Shaping a minibinder for the cellulose synthase operon protein YhjQ

The target is YhjQ, a cellulose synthase operon protein from Caulobacteraceae. The site is a stretch of hydrophobic side chains on its helices and strands, bordered by loops and charged residues.

Target sequence: MVLVVVSSPKGGVGKTTLVANLAVALRRRGRQVTAVDFDSQNALRFLLAPNHEGDLGVARCTARGLPWSAALVSGVDGVRVAPYGEASTAERLRMKDLLVEETLAESLAGLARSPDEIVIADTTPGEGRMQERLEALADLKLIVLLADAGSMALVPTYREGLMLRPISERPDTFGILNQVDPRRRLSRDIADFIAAHAPERFIGVVHYDEALAESAARGEPVVGAAPGSVAALDIDTIAGRLDRLTSPGSY

The starting binder has 66 residues and three helices: PTEAERQKQRESLLKILRRVYEIYGDPQVEYYLDLVENFDLSSDELIDVFIDLLIFITKNADKPKN

Every structure and binding outcome here comes from computation, not experiment. Each design makes substitutions in the incumbent, the best binder so far, and is compared with it.

Binder Arg19, in the first helix, rests on target Leu186, close to the like charge of Arg185. Does p.Arg19Ile hurt binding? No, it is predicted to be essentially neutral. Isoleucine lies against both target residues, suggesting that a nonpolar contact serves about as well as arginine. The starting design remains the incumbent.

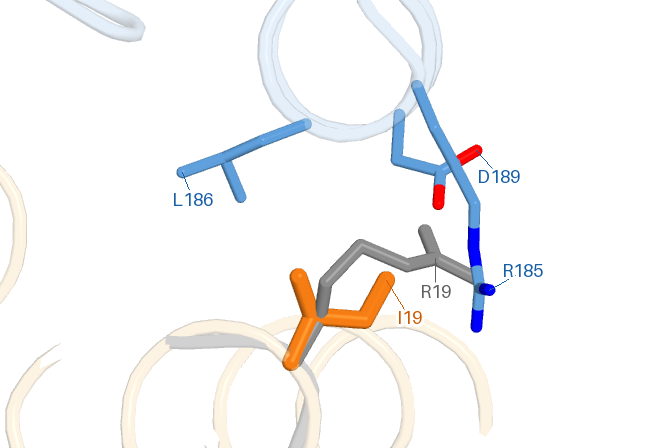
The p.Arg19Ile substitution beside target Arg185, Leu186 and Asp189, with the old side chain gray, the new one orange and target residues blue. These views use one predicted model apiece and draw its polar contacts as dashes; a bond that most other predictions lack is treated as absent in the text.

Binder Lys15 forms a salt bridge with target Asp189, Asp48 hydrogen-bonds to the target at Ile167 and Ser168, Asp52 grazes its Leu162 and Met163, and Ile57 meets its Asp148. Does combining p.Lys15Gln, p.Asp48Lys, p.Asp52Asn and p.Ile57Leu undermine the incumbent? Yes, predicted binding is far worse. No reliable pose emerges, and no single substitution can be blamed.

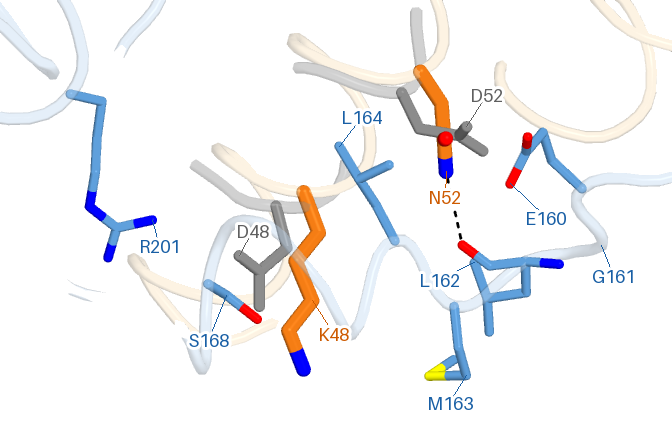
The p.Asp48Lys and p.Asp52Asn substitutions near target Leu162, Met163, Ser168 and Arg201.

Does p.Lys15Arg alone, replacing the lysine paired with target Asp189, improve complementarity? No, modelled binding is about the same, and the incumbent stays. Arginine keeps the charge but finds no stable partner, so that salt bridge probably contributes little.

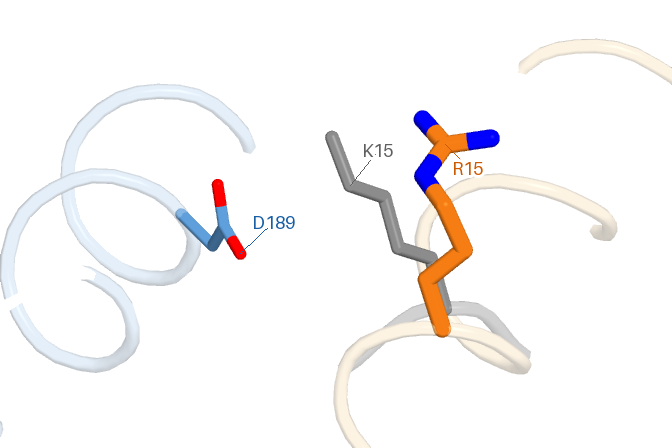
The p.Lys15Arg substitution with target Asp189.

Binder Arg19 and Val20 touch target Leu186, Asp26 brushes its Val155 and Pro156, and Leu54 nestles among its Leu145, Ile190 and Phe202. Would ordering p.Arg19Gln, p.Val20Met, p.Asp26Ser and p.Leu54Ala together cost any binding? Yes, a great deal in the prediction, which settles on no dependable pose. Shrinking Leu54 could leave a hydrophobic cavity, though the other substitutions may share responsibility.

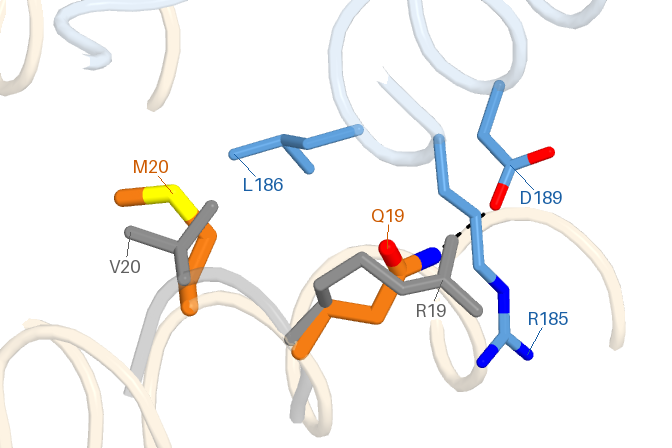
The p.Arg19Gln and p.Val20Met substitutions near target Arg185, Leu186 and Asp189.

Binder Asp52, in the third helix, only skims target Leu162 and Met163. Does p.Asp52Gly undercut what the incumbent does well? Yes, predicted binding is worse, and the pose becomes uncertain. Such faint contacts hardly explain the loss, but glycine's flexibility may loosen the helix.

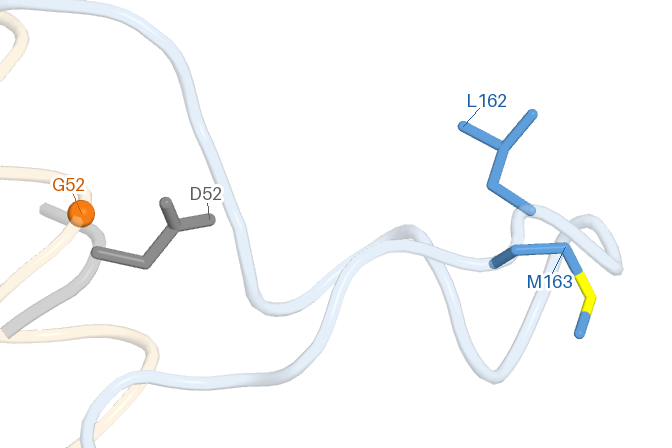
The p.Asp52Gly substitution beside target Leu162 and Met163.

Binder Gln9, in the first helix, lies against target Phe193 and His197. Does p.Gln9Met make a better fit? No, computed binding is essentially unchanged, so it is not kept. Methionine touches the same residues, apparently gaining nothing from being less polar.

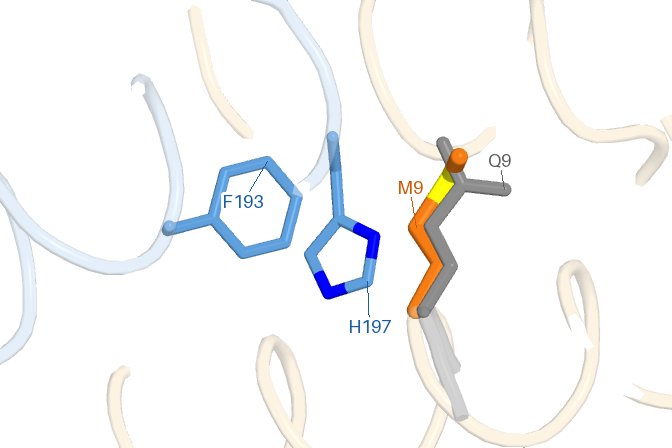
The p.Gln9Met substitution against target Phe193 and His197.

Binder Ala61, in the loop after the third helix, barely reaches target Lys10, Leu146 and the stretch from Asp148 to Ser151. Before p.Ala61Tyr goes on an order sheet, does it hurt binding? No, it is predicted to help greatly, and this design becomes the incumbent. Tyr61 presses against target Leu146 and makes a hydrogen bond, involving backbone, with Lys10. The ring likely fills space that alanine leaves empty, anchoring the binder's tail.

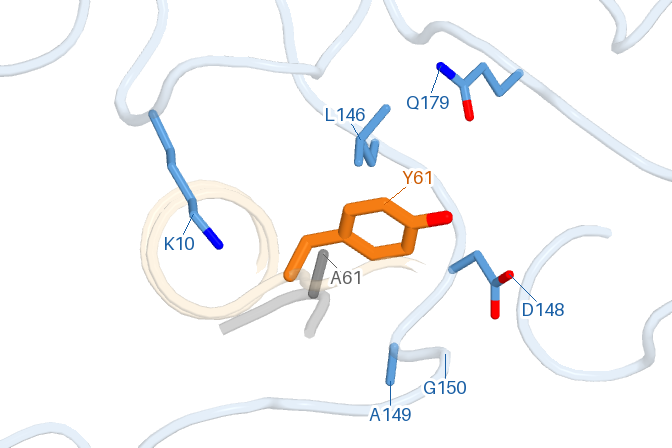
The p.Ala61Tyr substitution among target Lys10, Leu146, Asp148 and Gln179.

Binder Val49 has no lasting target contact, while Ile51 meets target Ile167, Arg201 and Phe202. Asp52 now grazes the target's Met163 and Leu164, and Tyr61 holds its Lys10 and Leu146. Do p.Val49Phe, p.Ile51Met, p.Asp52Gly and p.Tyr61Met together undermine this arrangement? Yes, severely in the model, which cannot place the binder with confidence. Gly52 has already scored as unfavorable alone, and losing the tyrosine plausibly adds to the damage.

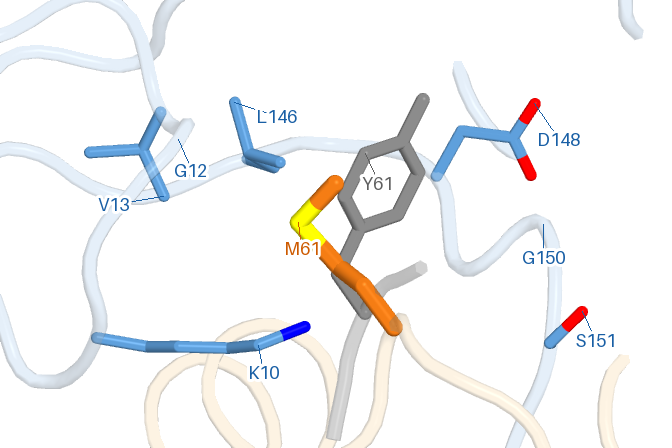
The p.Tyr61Met substitution near target Lys10, Val13, Leu146 and Asp148.

In the incumbent, Gln28 on the second helix leans on target Arg159. Does p.Gln28Glu improve complementarity? No, predicted binding is much worse. Glutamate does form a salt bridge with Arg159, but the pose shifts, binder Tyr24 leaves target Met152, and Tyr61 loses its hydrogen bond to target Lys10. The new charge pair seems to come at the expense of the wider fit.

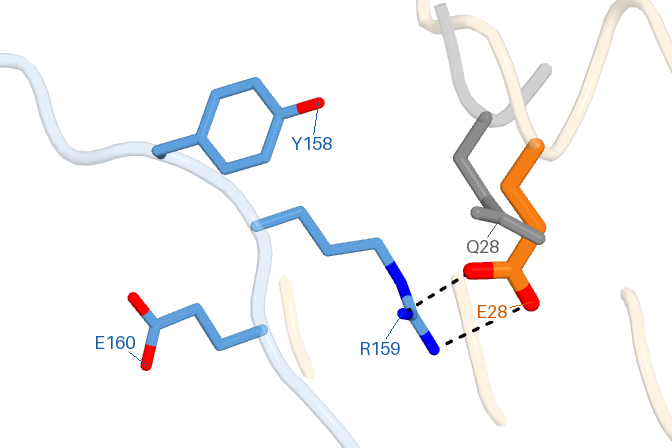
The p.Gln28Glu substitution beside target Tyr158, Arg159 and Glu160.

Binder Ile16, in the first helix, sits against target Asp189, Ile190 and Phe193. Would ordering p.Ile16Met put binding at risk? Yes, the predicted loss is large. Methionine reaches the same residues, but binder Lys15 and Arg19 let go of target Asp189 and Leu186, respectively. Compact, branched isoleucine may seat this helix better than a long, flexible chain.

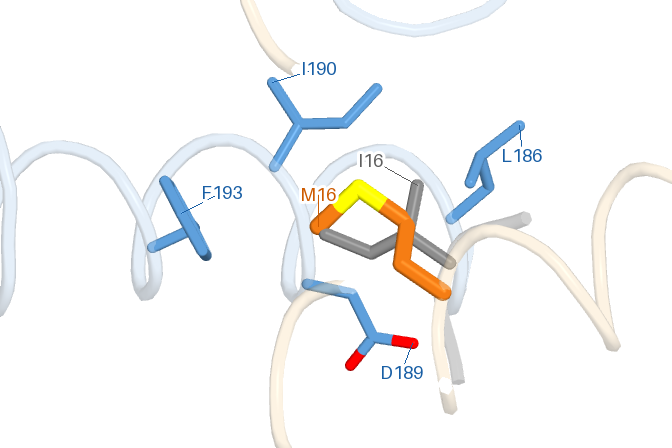
The p.Ile16Met substitution among target Leu186, Asp189, Ile190 and Phe193.

Binder Ile55, in the third helix, contacts target Pro9. Does p.Ile55Lys erode the incumbent's hold? Yes, modelled binding is far worse, with no trustworthy pose. The target is largely nonpolar here, and burying a charge in such surroundings is probably costly.

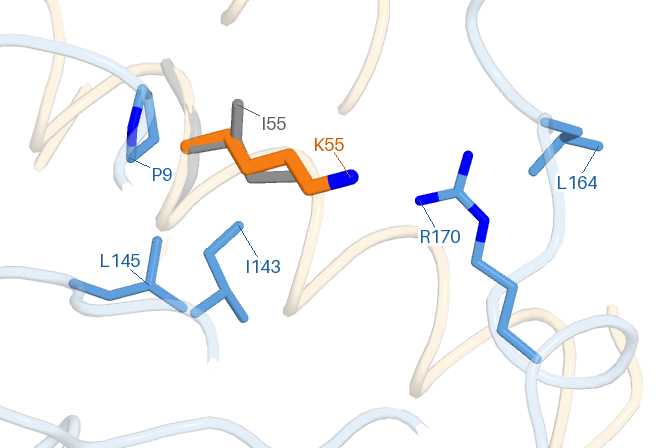
The p.Ile55Lys substitution near target Pro9, Ile143, Leu145, Leu164 and Arg170.

Binder Lys63, in the tail, scarcely reaches target Gly12. Does p.Lys63Arg tighten the interface? No, predicted binding falls sharply. Arginine finds no consistent partner, and binder Tyr61 slips off target Leu146, although contacts appear elsewhere. A disturbed tail is possible, but the contacts do not readily explain so large a loss.

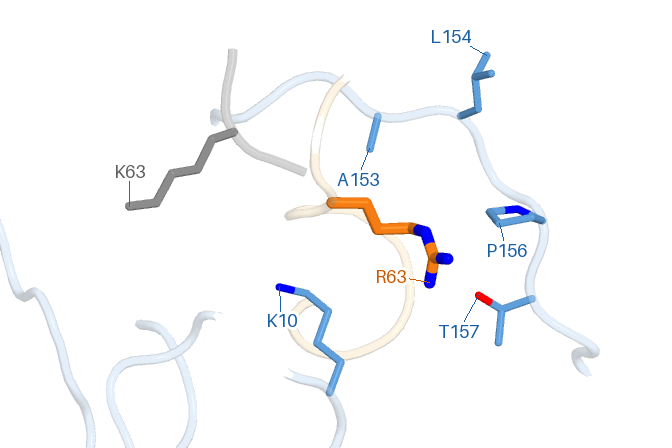
The p.Lys63Arg substitution, with the old binder laid onto the new pose, near target Lys10, Ala153 and Pro156.

Binder Ser12 touches target Phe193, Arg19 its Arg185 and Leu186, Asp48 its Pro166, and Tyr61 its Lys10 and Leu146. Would an order combining p.Ser12Gly, p.Arg19Trp, p.Asp48Lys and p.Tyr61Glu sacrifice binding? Yes, the prediction is far worse. Trp19 keeps arginine's contacts, and Glu61 gains a salt bridge to target Lys10 while still touching Leu146, but Gly12 and Lys48 hardly reach the target. The bridge apparently cannot offset the combined losses, whose individual shares are unknown.

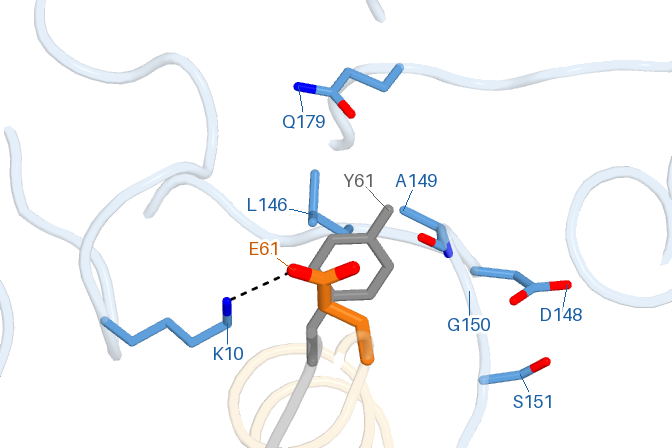
The p.Tyr61Glu substitution among target Lys10, Leu146, Asp148 and Gln179.

Does p.Tyr61Pro alone, replacing the residue that holds target Lys10 and Leu146, undermine the incumbent? Yes, computed binding drops steeply and no clear pose remains. Proline removes both the aromatic ring and the backbone NH while constraining the loop, any of which could dislodge the tail.

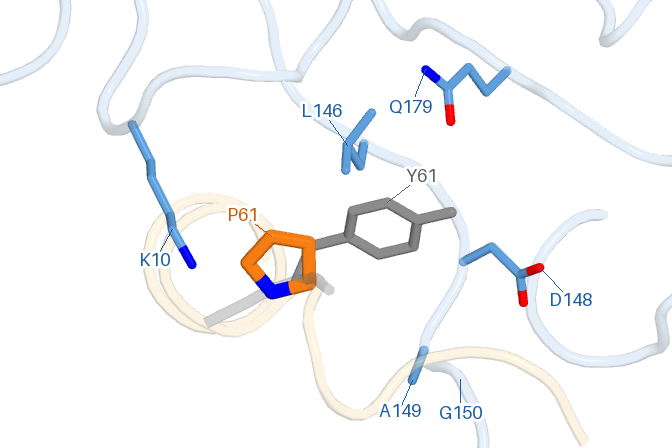
The p.Tyr61Pro substitution near target Lys10, Leu146 and Asp148.

Binder Asp48, in the third helix, rests on target Pro166. Does p.Asp48Pro improve the match? No, predicted binding is far worse. Proline makes no sustained contact, binder Ile51 leaves target Arg201, and Tyr61 trades its hydrogen bond to target Lys10 for one to Gly12. Proline likely distorts the helix, unsettling contacts well beyond its own position.

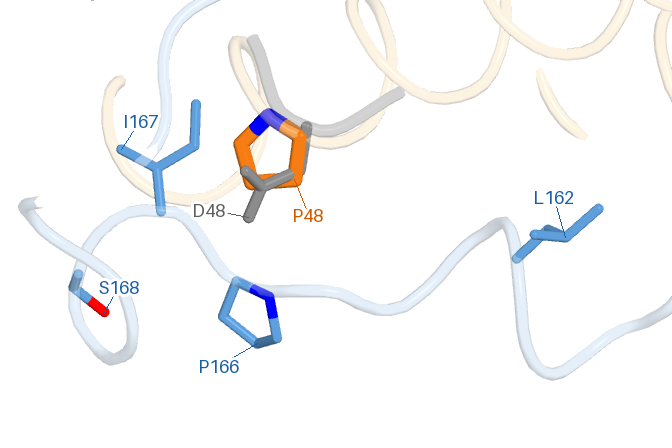
The p.Asp48Pro substitution beside target Pro166, Ile167 and Ser168.

Binder Ile55 still leans on target Pro9. Before p.Ile55Phe is ordered, does it hurt binding? No, it helps in the prediction, and joins Tyr61 in a new incumbent. Phenylalanine keeps Pro9 and also reaches target Leu145, Met163 and Leu164. Together with the lysine result, this suggests a hydrophobic pocket that isoleucine only partly fills.

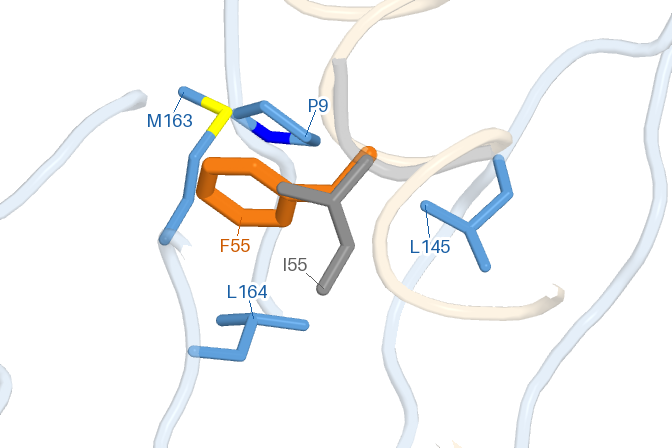
The p.Ile55Phe substitution among target Pro9, Leu145, Met163 and Leu164.

Binder Gln9 now touches target His197, and Tyr24 hydrogen-bonds to the target backbone from Ala149 to Ser151 while contacting its Ala149, Met152 and Leu154. Binder Asp34 has no regular partner, and Lys59 meets target Pro9 and Met163. Do p.Gln9Ala, p.Tyr24Trp, p.Asp34Arg and p.Lys59Gln together undermine the incumbent? No, they are predicted to build on it, and all are kept. Ala9 retains target His197, Trp24 lies on its Met152 and Pro156, Gln59 meets its Pro9 and Thr157, and Arg34 stays unengaged. Binder Asn60 also gains a hydrogen bond to the backbone of target Thr157. A closer fit along this target loop may explain the gain, but no substitution can be credited individually.

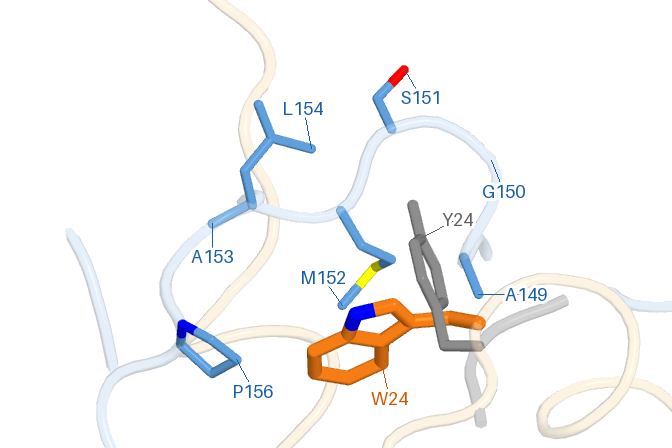
The p.Tyr24Trp substitution beside target Ala149, Met152, Leu154 and Pro156.

That design is the best overall, with a confidently modelled interface and far better predicted binding than the start. It carries p.Gln9Ala, p.Tyr24Trp, p.Asp34Arg, p.Ile55Phe, p.Lys59Gln and p.Ala61Tyr.

Final sequence: PTEAERQKARESLLKILRRVYEIWGDPQVEYYLRLVENFDLSSDELIDVFIDLLFFITQNYDKPKN

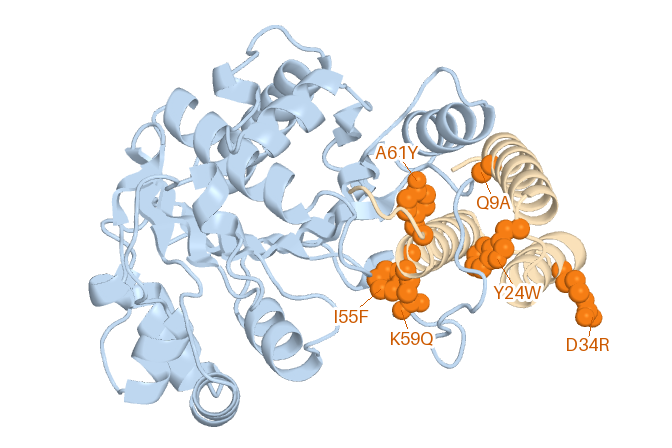
The final complex, with the target pale blue, the binder pale orange and side chains that differ from the start as orange spheres.

The predictions favor a hydrophobic face on the binder's third helix, with Phe50, Ile51 and Leu54 covering the target patch formed by Leu145, Ile167, Ile190, Phe193 and Phe202. They favor aromatic side chains at binder position 55, against target Pro9, Leu145 and Leu164, and at position 61, where the final tyrosine contacts target Leu146 and hydrogen-bonds to Lys10 and Asp148. On the first helix, branched Ile16 is preferred to methionine, while positions 9, 15 and 19 tolerate the single substitutions tried. At the edges, the models favor keeping binder Gln28 and Lys63, along with Asp48 and Asp52, which end up hydrogen-bonding to target backbone. Trp24 and Gln59 are supported only as part of a group.

The predictions argue against lysine at binder position 55, proline at 48 or 61, and glycine at 52. Nor does a new salt bridge ensure a gain: in these models, YhjQ responds best to well-filled nonpolar space and an undisturbed binder backbone.